A minibinder for NADH-quinone oxidoreductase subunit C

A tryptophan on a helix marks one end of this site on bacterial NADH-quinone oxidoreductase subunit C, with an acidic patch beside it and a long loop beyond. All structures and binding effects described here come from computation, not experiment.

Target: MDPEGLVNKIKKKLPEAVVGTARFRGETTVQIRLEDILPVCRFLRDEPDCAFDYLVDLCGVDHLPREPRFEVVYHLRSMKTKDLLRLKVSVPGSSPRISSVFSVWKAADWMEREVFDLFGITFEDHPDLRRILLTPEWEGYPLRKDYPLRGKEETP

Starting binder: DEELREIVRGYTLSELLRMIRAIHRVLDVLEARGVGRELARHLRERLPIVKRMFRIELEMEREEAAAQ

Modelled complex:
């Protein structure tokens, strides 16, 4: 699908959801407003001309010292059209939370838990948001740029 | 291995591979910044276990394929 056409479909369905767009080496990236990520994902999966039925990857980024500090990045693929799409959502540093997209792609279950475990970004309405690599008692999030907090080391 | 086989049934190959990659990423970050010594030790102890789980899961999938 034409990248401009894809962005326009999103804008038509969700008029204020698109915050920015970029294209680099044939890959289209769309920045989505935090409150619109779930309805945008649902639209992209369900719209017949988009049909993004495959969540390839979901990852976190810490942009400290920038605010909004965090970013969640989604890599989507349509098996029907063979299109690739990257979504980016900025998340504030204080009380970082974003809607889970598990209801759209079940593969998000584990990927969101990984981001929660390593960055401390909460995924609202995730069915079982628990750490994967670290125990619940472990203090801190090891992929945050300020980890560990001021010289502390923690026992697992 | 029978105990580990039961644990592995709760995971997919993709999930185990992501765990391995995440452990390596965290270890690289901790080393580059010179922090998190106790966490790094914990993850280095866990890594071979997760790799063994991956190999066991792969064996189980091959066994299931051969039974068809």
């Amino acid at each position: 699908m034409d990248p401009e056409g894809l962005v326009n479909k999103i804008k038509k369905k969700l008029p204020e959801a698109v915050v920015g767009t970029a294209r680099f080496r044939g890959e289209t990236t769309v920045q989505i407003r935090l409150e619109d990520i779930l309805p945008v994902c649902r639209f992209l999966r369900d719209e017949p001309d988009c049909a993004f039925d495959y969540l390839v990857d979901l990852c976190g980024v810490d942009h400290l010292p920038r605010e909004p500090r965090f970013e969640v990045v989604y890599h989507l693929r349509s098996m029907k059209t063979k299109d690739l799409l990257r979504l980016k959502v900025s998340v504030p540093g204080s009380s970082p939370r974003i809607s889970s997209v598990f209801s759209v792609w079940k593969a998000a279950d584990w990927m969101e838990r990984e981001v929660f475990d390593l960055f401390g970004i909460t995924f609202e309405d995730h069915p079982d948001l628990r750490r994967i690599l670290l125990t619940p008692e472990w203090e801190g999030y090891p992929l945050r740029k300020d980890y560990p907090l001021r010289g502390k080391e923690e026992t697992p | 291995d029978e105990e580990l086989r039961e644990i592995v049934r709760g995971y997919t190959l993709s999930e185990l591979l992501r765990m391995i990659r995440a452990i390596h990423r965290v270890l690289d970050v901790l080393e580059a910044r010179g922090v998190g010594r106790e966490l790094a030790r914990h993850l280095r102890e866990r890594l071979p276990i997760v790799k063994r789980m991956f190999r066991i899961e792969l064996e189980m999938e091959r066994e299931e394929a051969a039974a068809q």

The binder's second helix runs from target Trp110 past target Asp57 and Glu114 to the loop around Leu143, while its third helix meets Leu133 and Trp138. Residues numbered above 68 are the target's; the rest are the binder's unless marked. Each design is made from, and compared with, the best so far, called the reference.

We begin with p.His24Tyr, at a second-helix position with no steady target contact. The substitution is predicted to be neutral and is not kept. Tyrosine finds no partner either, which probably explains the indifference.

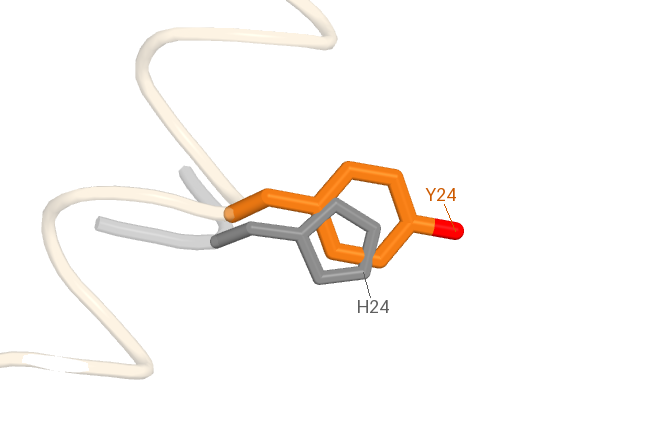
p.His24Tyr, with the old side chain gray and the new orange; target residues, blue in other close-ups, are too distant to appear. These views use one predicted model apiece and draw its polar contacts as dashes; some don't hold up in repeat predictions, and the text doesn't count them.

Next, p.Arg25Trp and p.Val35Asp replace residues resting on Leu143 and Pro148, respectively. Computed binding goes down sharply, and no reliable pose emerges. Added bulk or a charge beside proline could be responsible.

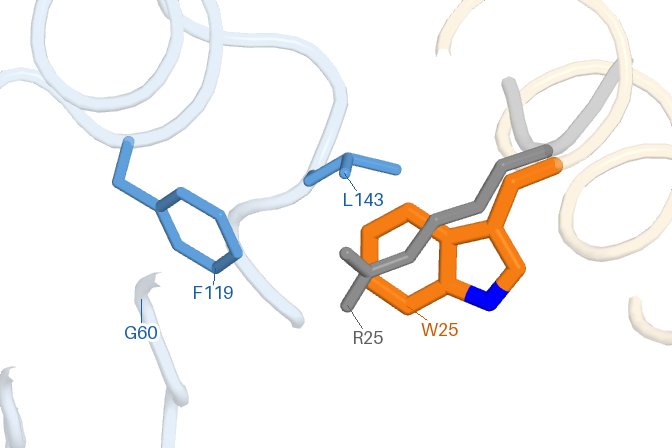
p.Arg25Trp with target Gly60, Phe119 and Leu143.

In p.Tyr11Glu with p.Arg41Tyr, the original tyrosine lies against Trp110, while the arginine has no lasting partner. The pair is predicted to be severely damaging. The binder cannot be placed with confidence, so lost aromatic packing is only a guess.

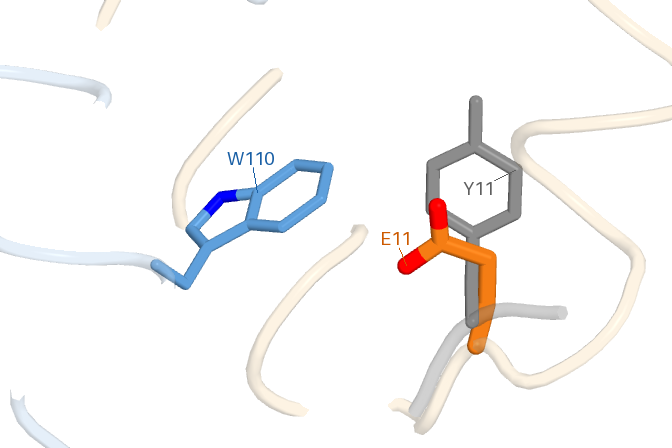
p.Tyr11Glu, overlaid on the reference pose, with target Trp110.

The substitutions p.Val35Glu and p.Arg46Leu alter the loop valine on Pro148 and a third-helix arginine that hydrogen-bonds to the backbone of Ile132 and Leu133. Computed binding falls steeply, leaving the pose uncertain. Leucine's side chain cannot make those bonds, and glutamate may suit proline poorly.

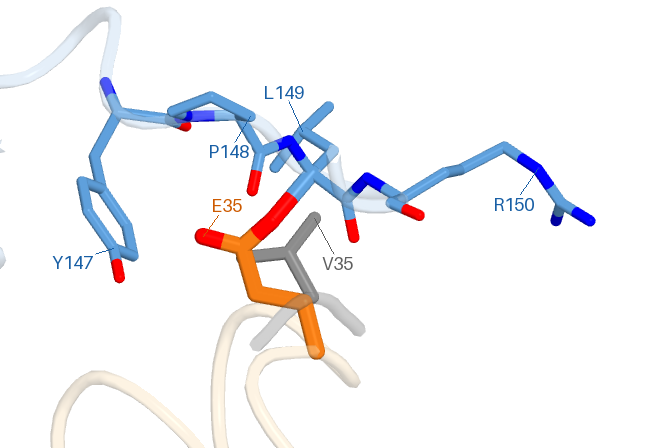
p.Val35Glu with target Tyr147, Pro148, Leu149 and Arg150.

With p.Arg18Phe and p.Leu39Met, we change an arginine salt-bridged to target Asp57 and Glu114, and a leucine nestled against Trp138, Pro142 and Tyr147. This is predicted to be strongly deleterious. No dependable complex results, though removing the acids' countercharge is a plausible cost.

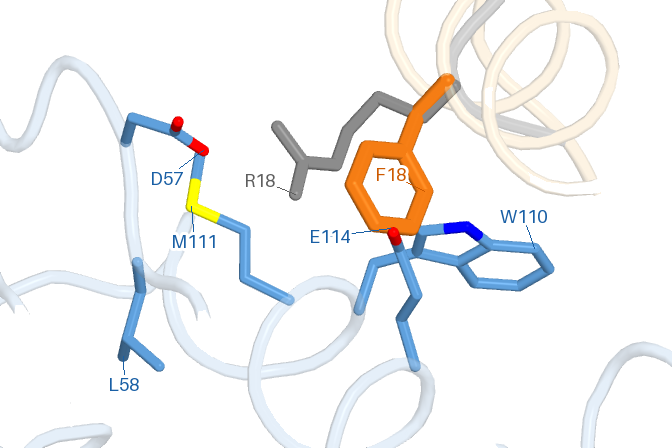
p.Arg18Phe, overlaid on the reference pose, with target Asp57, Met111 and Glu114.

Then p.Glu38Lys and p.Arg46Glu reverse charges on the third helix, where Glu38 grazes Trp138, Glu153 and Glu154, and Arg46 holds the target backbone. Computed binding drops a long way. The pose shifts: Lys38 meets Glu154, Glu46 has no steady contact, and Met19 leaves Leu133. Backbone carbonyls would be poor partners for glutamate, which may contribute.

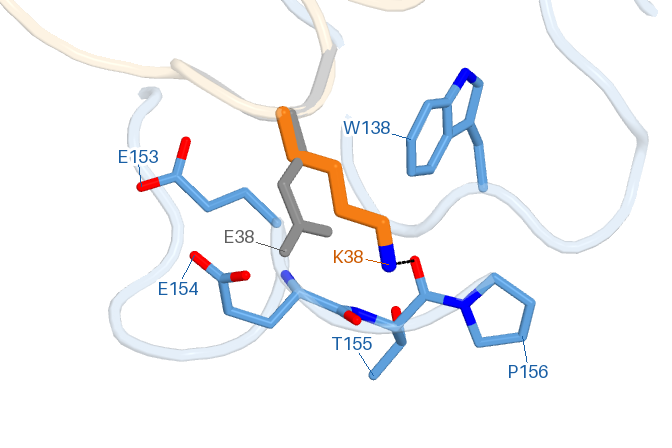
p.Glu38Lys with target Trp138, Glu153 and Glu154.

On its own, p.Arg46Lys replaces the same arginine at Ile132 and Leu133. Computed binding goes up, and this becomes the reference. Lysine still lies on Leu133 but lacks the hydrogen bonds, and Glu38 now approaches the like-charged Glu153. These contacts do not explain the gain, but the bonds appear dispensable.

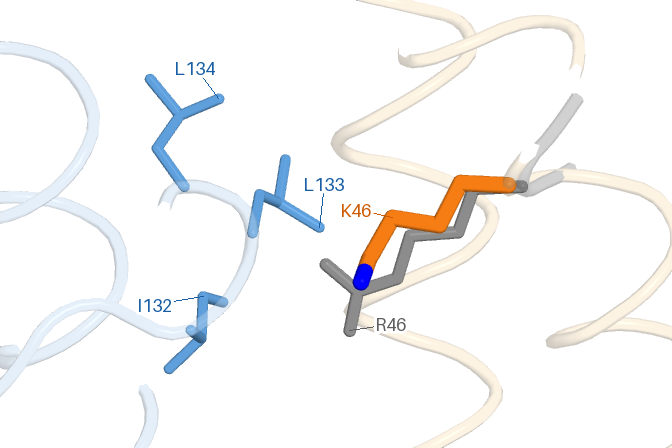
p.Arg46Lys with target Ile132, Leu133 and Leu134.

On the second helix, p.Arg18Lys and p.Arg25Met exchange the arginines at the acidic patch and Leu143. The combination is predicted to be highly damaging, with no trustworthy pose. Lysine keeps the charge but may not span the acids as a guanidinium group can; methionine could also be at fault.

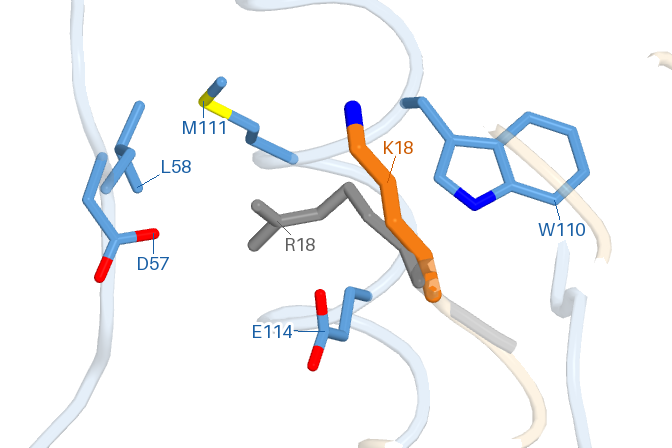
p.Arg18Lys with target Asp57, Trp110 and Glu114.

For p.Glu15Lys with p.Leu43Trp, the old glutamate leans on Trp110 and the leucine just brushes Leu134. There is a large fall in computed binding. Without a reliable pose, charge reversal and crowding by tryptophan both remain possible causes.

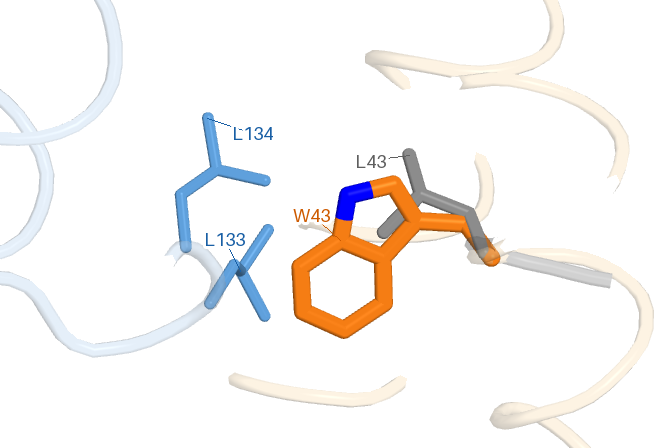
p.Leu43Trp, overlaid on the reference pose, with target Leu133 and Leu134.

Around the binder's turn, p.Arg33His and p.Gly36Tyr replace an arginine hydrogen-bonded to the backbone of Arg144, Lys145 and Tyr147, and a glycine skimming Tyr147 and Glu153. Together they are predicted to be severely deleterious, and placement becomes uncertain. Histidine may lack the reach, or the turn may need glycine's flexibility.

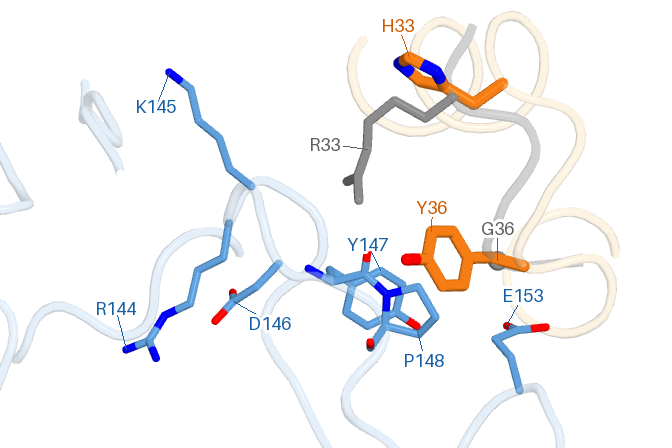
p.Arg33His and p.Gly36Tyr, overlaid on the reference pose, with target Arg144, Lys145, Tyr147 and Glu153.

Another design, p.Arg33Asn with p.Arg37Pro, changes that same arginine and one whose backbone bonds to Glu153. Computed binding goes far down. Neither new residue holds the target, Ala22 leaves Leu133, and Glu38 loses its backbone bond to Glu153. Asparagine is probably too short, and proline has no amide hydrogen to donate.

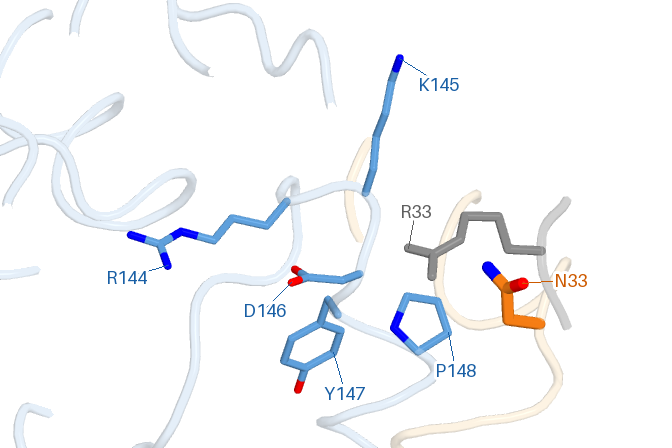
p.Arg33Asn with the target loop from Arg144 to Pro148.

Aromatic rings enter with p.Val35Tyr and p.Leu39Tyr, where valine touches Pro148 and leucine touches Trp138, Pro142 and Tyr147. The design is predicted to be very damaging. In a shifted pose, Tyr35 spreads along Tyr147 to Arg150 and bonds to the Pro148 backbone, but Tyr39 hardly reaches Trp138. Ala22 and Val26 come off Leu133 and Leu143, suggesting that gains at the edge cannot repay disrupted central packing.

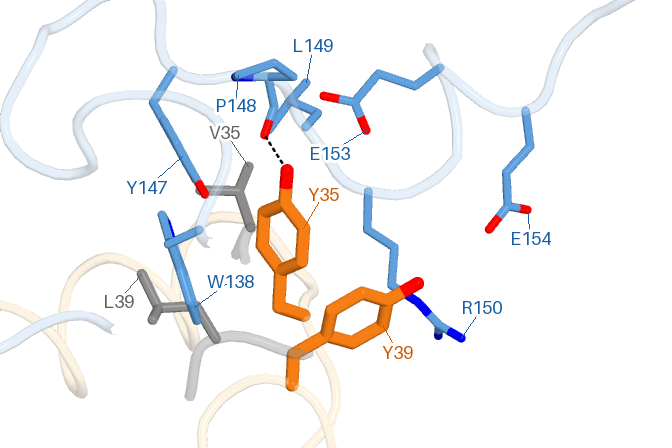
p.Leu39Tyr and p.Val35Tyr with target Trp138 and Tyr147 to Arg150.

The pair p.Glu15Phe and p.Val35Leu puts larger hydrophobic groups at the contacts with Trp110 and Pro148. Computed binding declines greatly, and no convincing pose is found. Either side chain might fit badly.

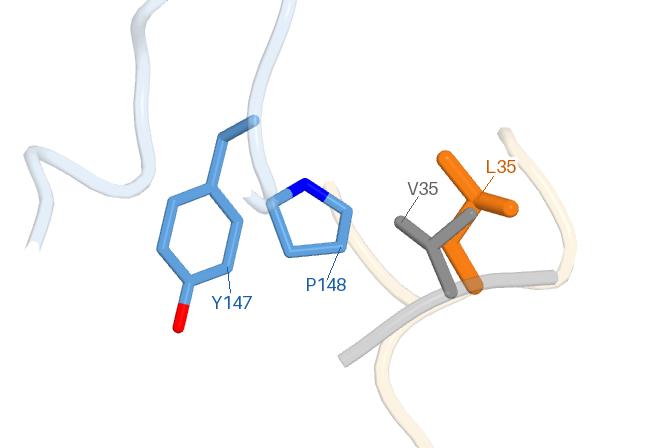
p.Val35Leu, overlaid on the reference pose, with target Tyr147 and Pro148.

In p.Glu15Gln with p.His42Tyr, the glutamate on Trp110 changes alongside a third-helix histidine in glancing contact with Leu133. This is predicted to be beneficial, and both substitutions join Lys46 in the reference. Gln15 stays on Trp110, Tyr42 settles against Leu134 and Trp138, and Glu38 loses both its backbone bond and its like-charge approach to Glu153. The aromatic packing is an appealing explanation, but neither substitution is tested alone.

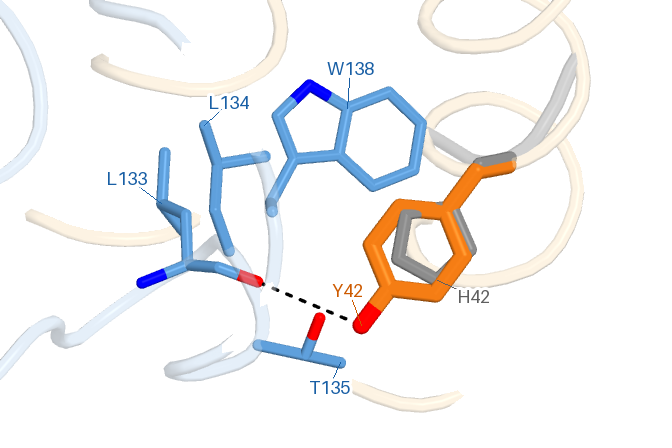
p.His42Tyr with target Leu133, Leu134, Thr135 and Trp138.

Now p.Arg18Lys returns with p.Arg37Asp, replacing the arginine at the acidic patch and the one currently touching Glu154. Computed binding goes down heavily. Lys18 pairs with Glu114 but not target Asp57, Arg25 gains a salt bridge to Glu114, and Asp37 has no stable partner. Lysine seems an incomplete replacement, and nearby target glutamates may repel the aspartate.

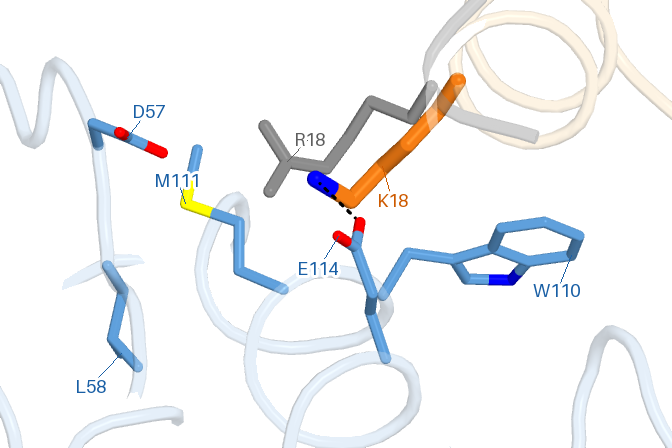
p.Arg18Lys with target Asp57, Met111 and Glu114.

Near the binder's C terminus, p.Ala67Ser changes a residue clear of the target. It is predicted to be tolerated, with no real gain, so the reference stands. Serine likewise makes no contact, presumably being too remote to matter.

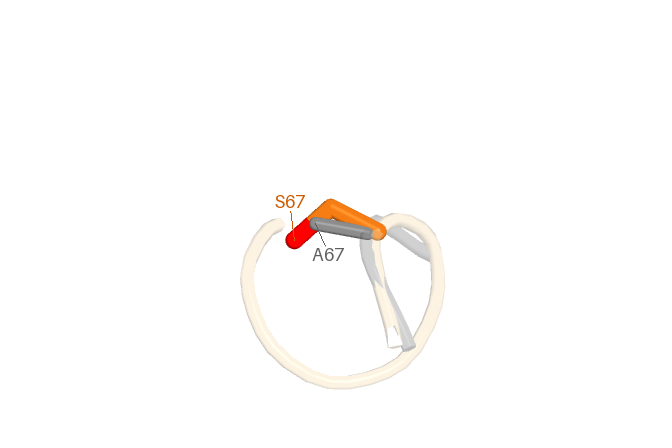
p.Ala67Ser, with no target residue near enough to draw.

The substitutions p.Ala40Arg and p.Glu57Lys alter third-helix positions without steady target contacts. They are predicted to be advantageous, and both enter the reference. Neither new side chain engages the target, although Arg18 now also rests on Trp110. Added positive charge might complement the target's acids at a distance, but the contacts do not establish a cause.

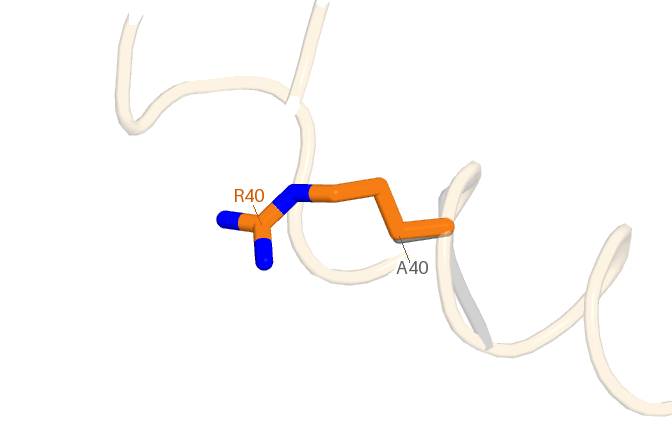
p.Ala40Arg, with no target residue within drawing range.

With p.Gln15Leu and p.Arg33Tyr, we replace the glutamine on Trp110 and the arginine bonded to the loop backbone. Computed binding drops sharply. Leu15 still touches Trp110, but Tyr33 has no steady partner; Met19 leaves Trp110 and Ala22 leaves Leu133, while Arg18 gains a bond to the backbone of target Leu58. Losing the grip on the loop is the likeliest reason, though it is not isolated.

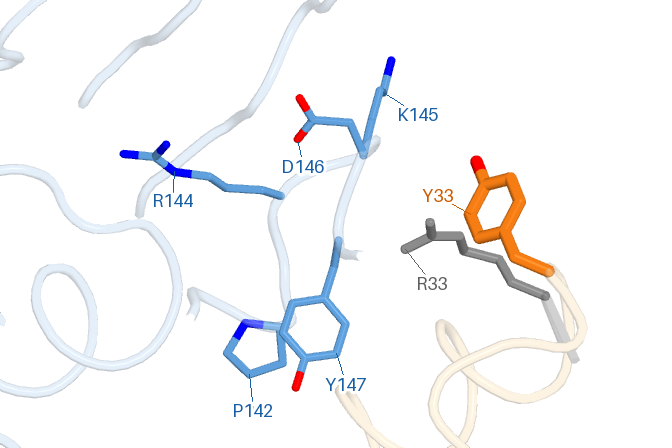
p.Arg33Tyr with target Pro142 and Arg144 to Tyr147.

The best design overall carries p.Glu15Gln, p.Ala40Arg, p.His42Tyr, p.Arg46Lys and p.Glu57Lys. Its computed binding is far above that of the start, and its interface is confidently predicted.

Final binder: DEELREIVRGYTLSQLLRMIRAIHRVLDVLEARGVGRELRRYLREKLPIVKRMFRIKLEMEREEAAAQ

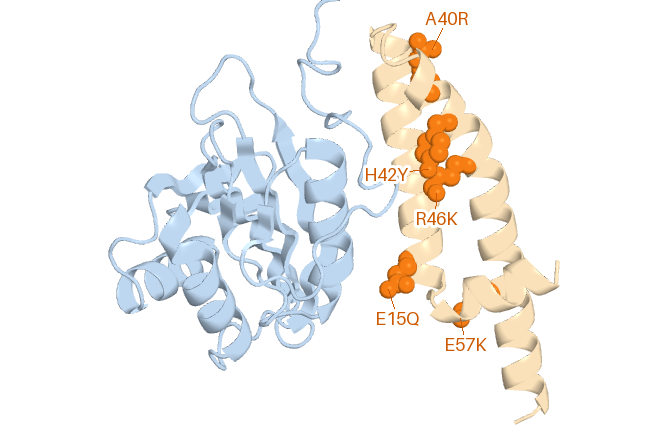
The final complex, with the target pale blue, the binder pale orange and side chains that differ from the start as orange spheres.

For this target, the predictions favor a hydrophobic face flanked by arginines. Arg18 bridges target Asp57 and Glu114, and Arg33 reaches the backbone of Arg144, Lys145 and Tyr147. Tyr11, Gln15 and Met19 cover Trp110, while Ala22, Ile23, Val26, Val29, Leu30, Val35 and Leu39 supply aliphatic packing along the loop from Leu133 to Pro148. Lysine is preferred to arginine at binder position 46, the only gain traced to a single substitution. Tyr42 against Leu134 and Trp138 is favored together with Gln15, as are Arg40 and Lys57 as a pair outside the interface.

The predictions argue against replacing Arg18 or Arg33, putting bulkier or acidic residues at position 35, and exchanging Leu39 for methionine or tyrosine. Each warning rests on paired substitutions, so the cost of any one change remains an inference.